The target is a PaaI family thioesterase from Hyphomicrobiales.

Target sequence: MSKPIVPGFSTDQAPATAKWLGMDVVSWDREAGKLRVSFDPPRDVINFGGVVQGGFLVAMMDDAMGFNAFISLGMKNAQASIDIHTHFFRPVAYGRTEVEARIVRAGRSVAFLEAELFDKDGVMAARAVSSSKLTPIGGGSGDRKAAGA

Starting minibinder sequence: SNLTPEEEAQAELEEFIAHFEDMIGVAEDILRASKTGDFERVDRLLDVLLNAVSAIRAALEESGVEPNEELRELDRELNRLLDELKEGRRRRQ

Predicted complex (target, then binder):
């Protein structure tokens, strides 16, 4: 029988935003800190004319970068974005998209992340770099149980 | 947890120390990348680093936490690295 791509994780445990955007794991290289995911978002993400609104492309890249950091760093840290820089190269038509996320560097409390987004035809359409604070789940004085947040 | 005000302040100080250590690590990585000629990536990462530094310094000021000698030294080292990175970018233009 085949091994799960991310052992110990089920897609129905994903955050609500990732579920809404239809995120699924394509491949994961733990040693490289590299994750490939696909998105099958609802039609609600498009503007008139069938082009995906840029803010949702950012959300896809942000979800991928955050999930990559979560699973690659041992599933023990919550993360909160400090900054996300995005460059859009071309419009993205509605359809399946893929994102490749990489860890640039992850320290004890701050991680630097990057992502590339590919449209349904496999063409790179956007890129992001991000920094995030890392907080141990259940260990710090920070986010005590912001499940309702 | 039932931390006293002093214990909460110390925990918050340790968190800022960790943030500064991590930013220094990224600055050092960017410096290594610049020596191999990967300048487009260097410039993107430097921009994100500068924004993170600004945000974390603002959070430290808002926190009211008094920096100790360790944090002050980390801040000085970070400044030295950032100055070197900015100078390197300026020379390439």
């Amino acid at each position: 029988m085949s091994k799960p791509i991310v052992p110990g994780f089920s897609t129905d445990q994903a955050p609500a935003t990732a579920k809404w955007l239809g995120m699924d794991v394509v491949s994961w290289d733990r040693e490289a800190g590299k994750l490939r995911v696909s998105f099958d978002p609802p039609r609600d993400v498009i503007n008139f004319g069938g082009v995906v609104q840029g803010g949702f492309l950012v959300a896809m890249m942000d979800d991928a970068m955050g999930f990559n950091a979560f699973i690659s760093l041992g599933m023990k840290n919550a993360q909160a974005s400090i900054d996300i820089h995005t460059h859009f190269f071309r419009p993205v038509a509605y359809g399946r998209t893929e994102v490749e996320a990489r860890i640039v560097r992850a320290g004890r409390s701050v991680a630097f992340l990057e992502a590339e987004l590919f449209d349904k035809d496999g063409v790179m359409a956007a890129r992001a770099v991000s920094s995030s604070k890392l907080t141990p789940i259940g260990g710090g004085s920070g986010d005590r149980k912001a499940a309702g947040a | 947890s039932n931390l006293t005000p002093e214990e909460e302040a110390q925990a918050e100080l340790e968190e800022f120390i960790a943030h500064f250590e991590d930013m220094i690590g990224v600055a050092e990585d960017i410096l290594r990348a610049s020596k191999t000629g990967d300048f487009e990536r260097v410039d993107r990462l430097l921009d994100v680093l500068l924004n993170a530094v600004s945000a974390i310094r603002a959070a430290l000021e808002e926190s009211g936490v008094e920096p100790n000698e360790e944090l002050r030294e980390l801040d000085r080292e970070l400044n030295r690295l950032l100055d070197e990175l900015k100078e390197g970018r300026r020379r390439r233009q």

Every structure and every change in binding described here is predicted by computation, not measured.

## Mutant 1: position 55

If p.Ala55Arg is made, the binder is predicted to bind about as well as the starting design, our first baseline. Ala55, on the binder's second helix, only grazes target Ile82. Arginine rests against that residue and hydrogen-bonds to its backbone, but the added contact brings no clear gain, and the baseline stands.

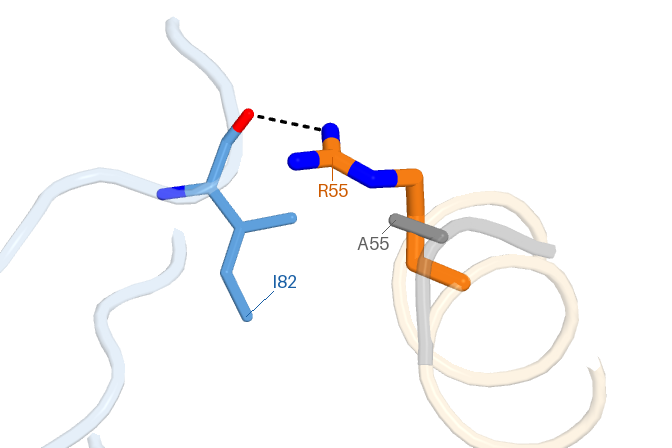
The p.Ala55Arg change beside target Ile82, with the old side chain in gray, the new one in orange and the target in blue. Throughout, dashed lines are the polar contacts of just the one model drawn; a bond that most other predictions lack is treated as absent in the text.

## Mutant 2: position 44

The prediction for p.Arg44Met is that binding is probably tighter than the baseline's. Arg44, on helix 2, lies against target Arg127, positive charge next to positive charge. Methionine keeps that contact without the charge and also fits against target His85, His87, Ala128 and Val129.

Nearby, binder Asp38 gains a salt bridge to target Arg127 and binder Glu40 engages target His87 and Phe89, although binder Glu21 loses its bridge to target Arg108. Less repulsion and fuller packing plausibly explain the gain. This mutant becomes the baseline.

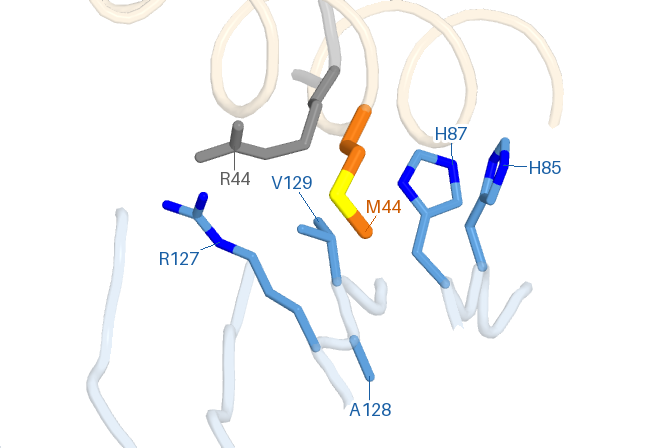
The p.Arg44Met change with target His85, His87, Arg127, Ala128 and Val129.

## Mutant 3: position 48

The p.Val48Gln mutant is expected to associate with the target far less readily than the baseline. Val48, on helix 2, sits on the target's strands among His85, Phe112, Val129, Ser130 and Ser131. Glutamine hydrogen-bonds to target His85, Ser131 and the backbone of Asp83. However, an amide must shed water to enter an interface, and these bonds probably fail to repay that cost. Val48 stays.

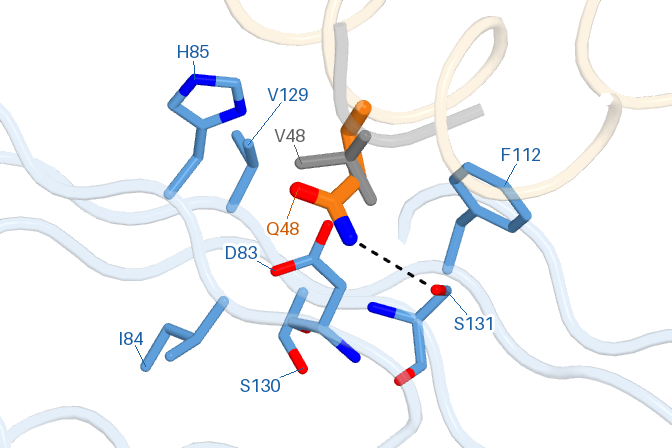
The p.Val48Gln change among target Asp83, His85, Phe112, Val129 and Ser131.

## Mutant 4: position 49

In the modelled complex, p.Leu49Phe binds less favorably than the baseline. Both side chains reach from helix 2 to target Phe112, so the larger ring finds no new partner. Elsewhere, binder Arg41 gains packing with target Glu114, and binder Asn51 loses packing with target Asp83. These contacts do not clearly explain the decline. We keep Leu49.

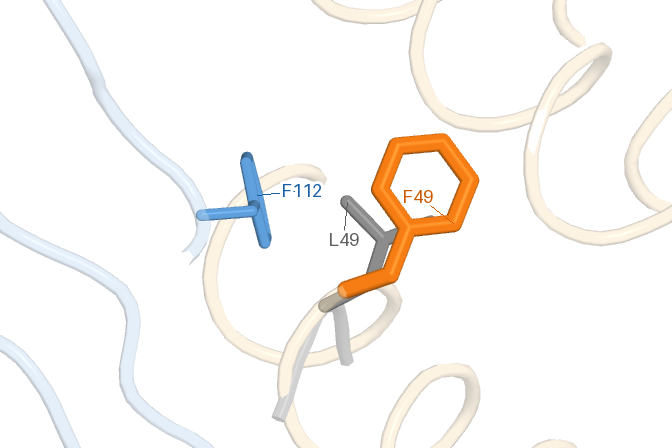
The p.Leu49Phe change beside target Phe112.

## Mutant 5: positions 40 and 49

Together, p.Glu40Trp and p.Leu49Lys would, on this prediction, make binding much weaker. In the baseline, Glu40 on helix 2 hydrogen-bonds to target His87, touches Phe89 and forms a salt bridge with Arg127. The mutant cannot be placed reliably on the target, so its contacts are unknown. Tryptophan removes a complementary charge and lysine puts a charge where leucine met target Phe112. Either could be responsible, and neither is kept.

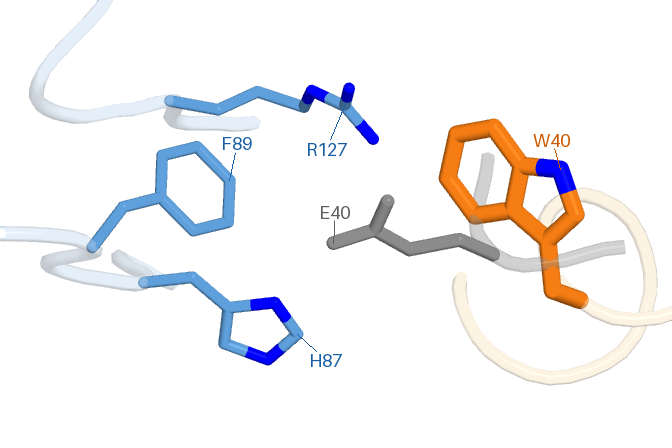
The p.Glu40Trp change with target His87, Phe89 and Arg127.

## Mutant 6: positions 26 and 55

If p.Val26Phe and p.Ala55Arg are made together, the binder is predicted to bind better. On helix 1, Val26 contacts target Arg105 and Phe112, and phenylalanine extends that coverage to Val104. Binder Arg55 settles against target Ile82, while some helix 2 contacts lapse, including that between binder Leu49 and target Phe112.

Since p.Ala55Arg alone makes little difference in mutant 1, the aromatic ring is the likelier contributor, although that comparison uses an earlier baseline. Both changes are carried forward.

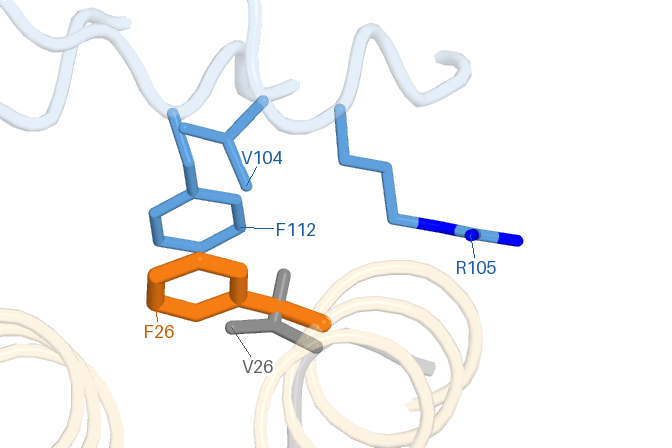
The p.Val26Phe change with target Val104, Arg105 and Phe112.

## Mutant 7: position 22

With p.Asp22Val, the binder is computed to associate far more readily than the baseline. Asp22, on helix 1, touches Gly107 in a target loop and hydrogen-bonds to Ser109 and the backbone of Arg108. Valine gives up those bonds and lies against target Arg105, Ala106 and Gly107. Binder His19 and Asp29 also gain contact with target Val110 and Val104, respectively.

A reasonable inference is that a compact nonpolar group is cheaper to bury here than a carboxylate, even a hydrogen-bonded one. Val22 joins the baseline.

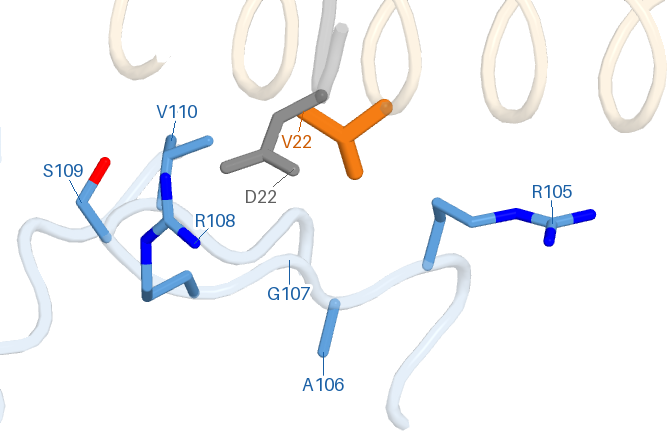
The p.Asp22Val change beside the target segment from Arg105 to Val110.

## Mutant 8: positions 40 and 44

For p.Glu40Gln with p.Met44Tyr, the prediction is that binding is probably much looser. In the baseline, binder Glu40 pairs with target Arg127, and binder Met44 nestles among target Thr86, His87, Arg127, Ala128 and Val129. No dependable bound arrangement emerges for the mutant. The lost charge may matter, or a rigid ring may not fit where flexible methionine does, but we cannot separate the two. The baseline is unchanged.

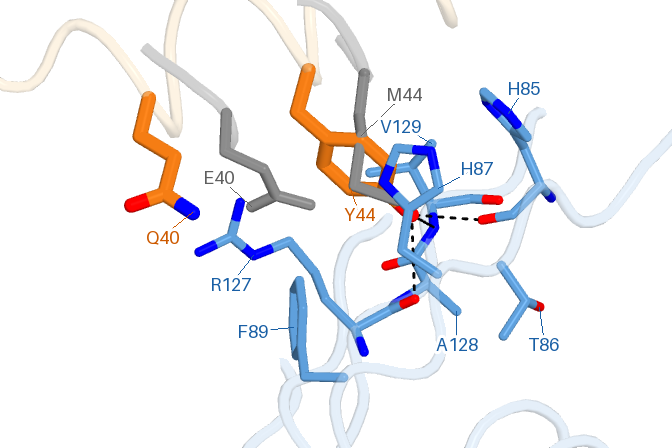
The p.Met44Tyr and p.Glu40Gln changes with target His85, His87, Phe89, Arg127 and Val129.

## Mutant 9: position 18

In the computed complex, p.Ala18Leu binds about as favorably as the baseline. Alanine and leucine at this helix 1 position both just brush target Arg108. The extra nonpolar surface apparently has nothing to cover, and Ala18 remains.

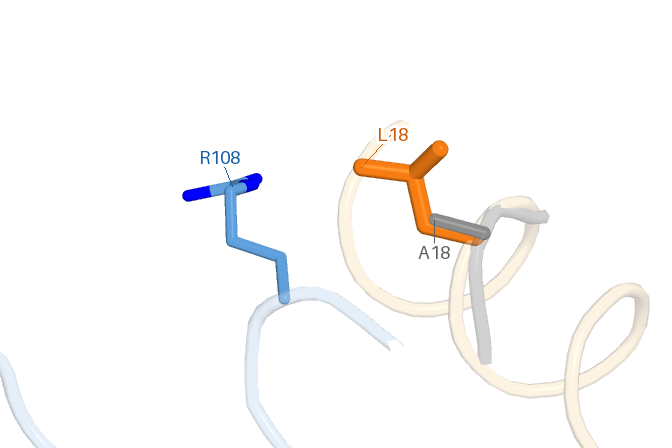
The p.Ala18Leu change near target Arg108.

## Mutant 10: position 41

On this prediction, p.Arg41Leu would make binding much weaker. Arg41, on helix 2, is close to the like charge of target Arg102, but it also forms a salt bridge with Glu114 and leans on Arg127. Leucine touches target Glu114 and Arg127 but cannot pair charges, and several helix 1 contacts disappear too.

Compare position 44, where removing an arginine helps. Here the salt bridge seems to outweigh the nearby repulsion, and Arg41 is retained.

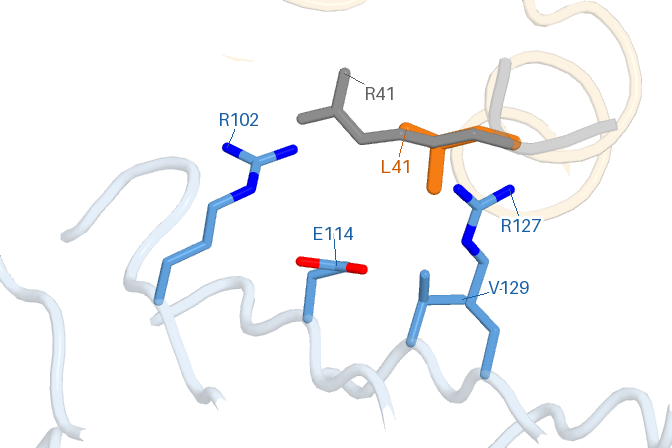
The p.Arg41Leu change with target Arg102, Glu114, Arg127 and Val129.

## Mutant 11: positions 1 and 55

If p.Ser1Phe and p.Arg55Tyr are made, the binder is expected to bind worse. Binder residue 1 has no lasting target contact in either form. In the current baseline, Arg55 touches target Ile82, forms a salt bridge with Asp83 and hydrogen-bonds to Ser131, whereas tyrosine holds no steady contact. That loss is the more plausible cause, though neither change is tested alone. Both are discarded.

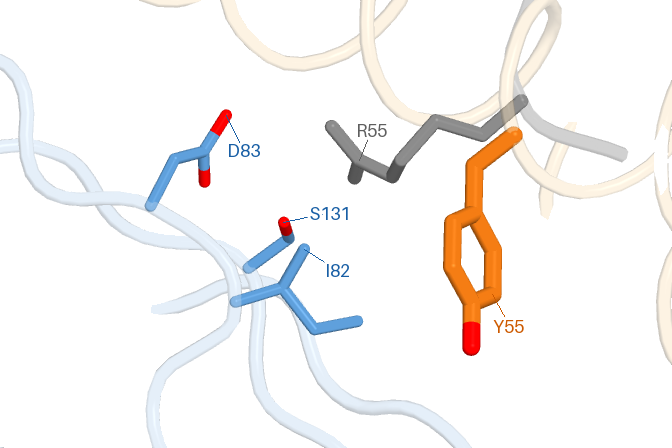
The p.Arg55Tyr change with target Ile82, Asp83 and Ser131.

## Mutant 12: position 48

The p.Val48Asn mutant is predicted to associate far less readily than the baseline. Asparagine hydrogen-bonds to target Asp83 and still meets Val129, but loses valine's packing against His85, Phe112 and Ser131. A shorter amide thus fares poorly just as glutamine does, which suggests that this site prefers a nonpolar side chain. Val48 stays.

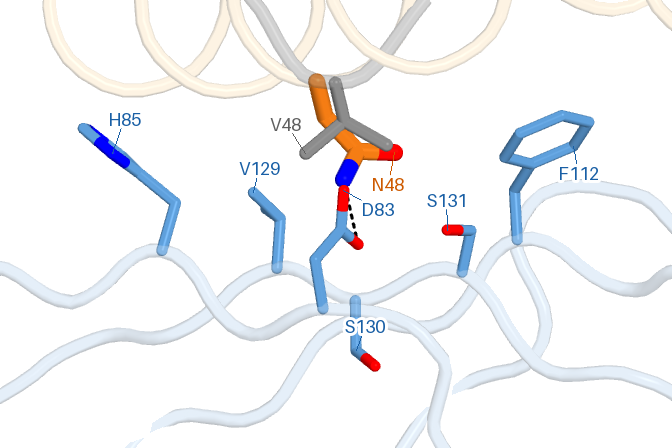
The p.Val48Asn change among target Asp83, His85, Phe112, Val129 and Ser131.

## Mutant 13: position 44

As modelled, p.Met44Gln is probably a looser binder than the baseline. Glutamine occupies much the same site and hydrogen-bonds to the target backbone at His85 and Arg127. It loses methionine's contacts with target Thr86 and Ala128, and the salt bridge from binder Glu40 to target Arg127 goes as well. Both side chains are neutral, so methionine's advantage probably includes nonpolar packing as well as the absence of charge. We keep Met44.

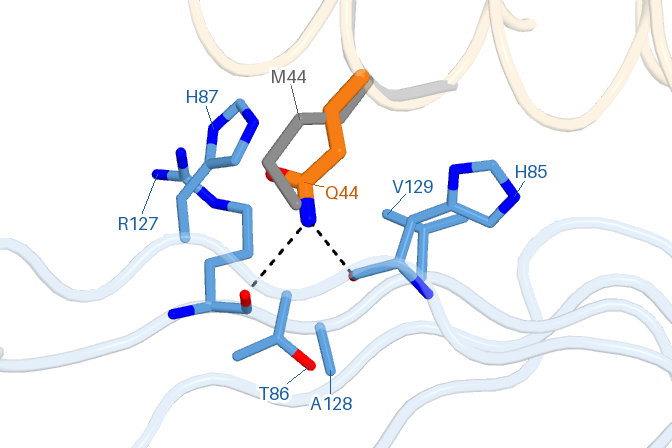
The p.Met44Gln change with target His85, Thr86, His87, Arg127, Ala128 and Val129.

## Mutant 14: position 45

In the predicted complex, p.Leu45Gln binds less favorably than the baseline. Leu45, on helix 2, rests on target Val129. Glutamine preserves that contact and adds a hydrogen bond to target Glu114, so the contacts alone do not account for the result. The cost of partly burying an amide may again be involved. Leu45 remains.

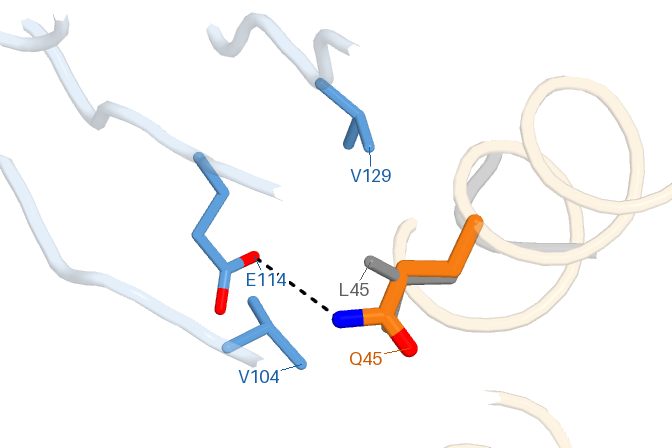
The p.Leu45Gln change with target Val104, Glu114 and Val129.

## Mutant 15: position 25

By this calculation, p.Gly25Glu would leave binding about the same. Gly25, on helix 1, scarcely reaches target Arg105. Glutamate lies against that arginine but forms no salt bridge, a reminder that neighboring opposite charges need not pair. The change is not adopted.

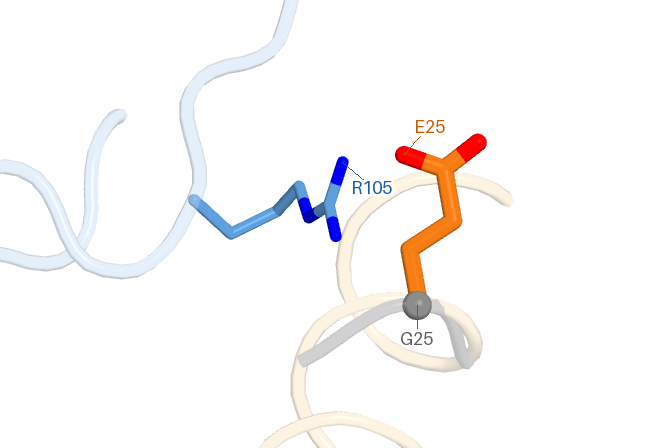
The p.Gly25Glu change beside target Arg105.

## Mutant 16: positions 1 and 25

If p.Ser1Tyr is combined with p.Gly25Glu, the binder is predicted to bind about as well as the baseline. Binder Glu25 again lies against target Arg105, and Tyr1, like serine, makes no persistent target contact. Comparison with mutant 15 suggests that the tyrosine adds little. Neither change is kept.

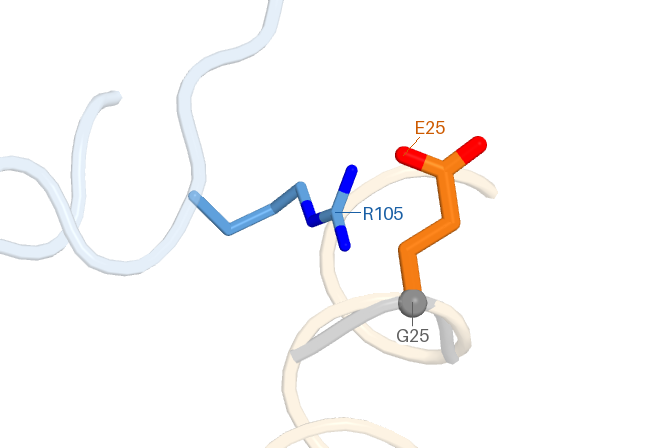
The p.Gly25Glu change in this double mutant, with target Arg105.

## Mutant 17: positions 1 and 41

For p.Ser1Phe with p.Arg41Trp, the computation indicates that binding is probably far looser. Binder residue 1 still has no steady partner. Tryptophan spreads over target Glu114, Arg127, Ala128 and Val129 but forfeits the Glu114 salt bridge, while binder Val22 and Phe26 lose part of their packing. The pattern resembles p.Arg41Leu and points toward position 41, although the pair does not isolate it. The baseline stands.

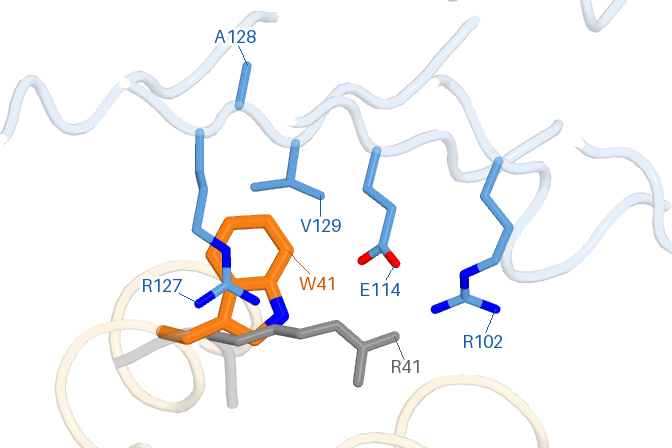
The p.Arg41Trp change with target Arg102, Glu114, Arg127, Ala128 and Val129.

## Mutant 18: position 26

The p.Phe26His mutant is expected to associate far less readily than the baseline. Binder Phe26 covers target Val104, Arg105 and Phe112. With histidine there is no trustworthy model of the complex from which to read contacts. Its smaller, more polar ring is presumably a poor match for this patch, and Phe26 is retained.

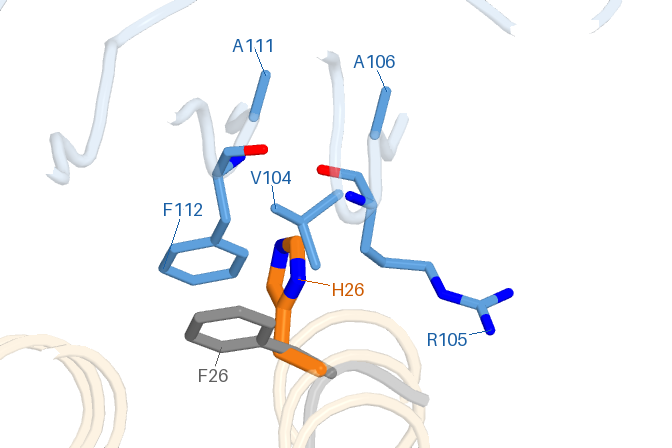
The p.Phe26His mutant laid onto the baseline's pose, with target Val104, Arg105, Ala106, Ala111 and Phe112.

## The final design

The best design overall is mutant 7, which carries p.Asp22Val, p.Val26Phe, p.Arg44Met and p.Ala55Arg. It is predicted to bind far better than the starting design, and its interface is modelled with confidence.

Final sequence: SNLTPEEEAQAELEEFIAHFEVMIGFAEDILRASKTGDFERVDMLLDVLLNAVSRIRAALEESGVEPNEELRELDRELNRLLDELKEGRRRRQ

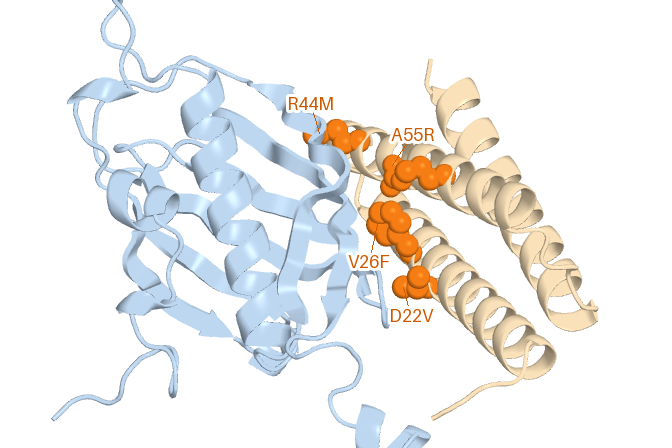
The whole final complex, with the target in pale blue, the binder in pale orange and the side chains that differ from the start as orange spheres.

## What this target wants from a binder

The predictions favor two helices that lay nonpolar side chains across the target's strands and an adjoining loop. On helix 1, they favor a compact valine at position 22, against target Arg105 to Gly107, and a nonpolar aromatic ring at 26, over target Val104, Arg105 and Phe112. On helix 2, they favor flexible methionine at 44, near target His87 and Arg127, leucine at 45 and 49, and valine at 48, among target His85, Phe112 and Val129.

Around this center, they favor complementary charges. The best evidence is for binder Arg41 with target Glu114. Binder Glu40 with target Arg127 and binder Arg55 with target Asp83 also look worth keeping, although they are replaced only in double mutants. The changes tried at binder positions 1, 18 and 25 show no benefit.

The predictions argue against amides at binder positions 44, 45 and 48, aspartate at 22, histidine at 26, arginine at 44, phenylalanine at 49 and hydrophobic replacements for Arg41. In the center of this interface, they favor well-fitted nonpolar packing over additional hydrogen bonds.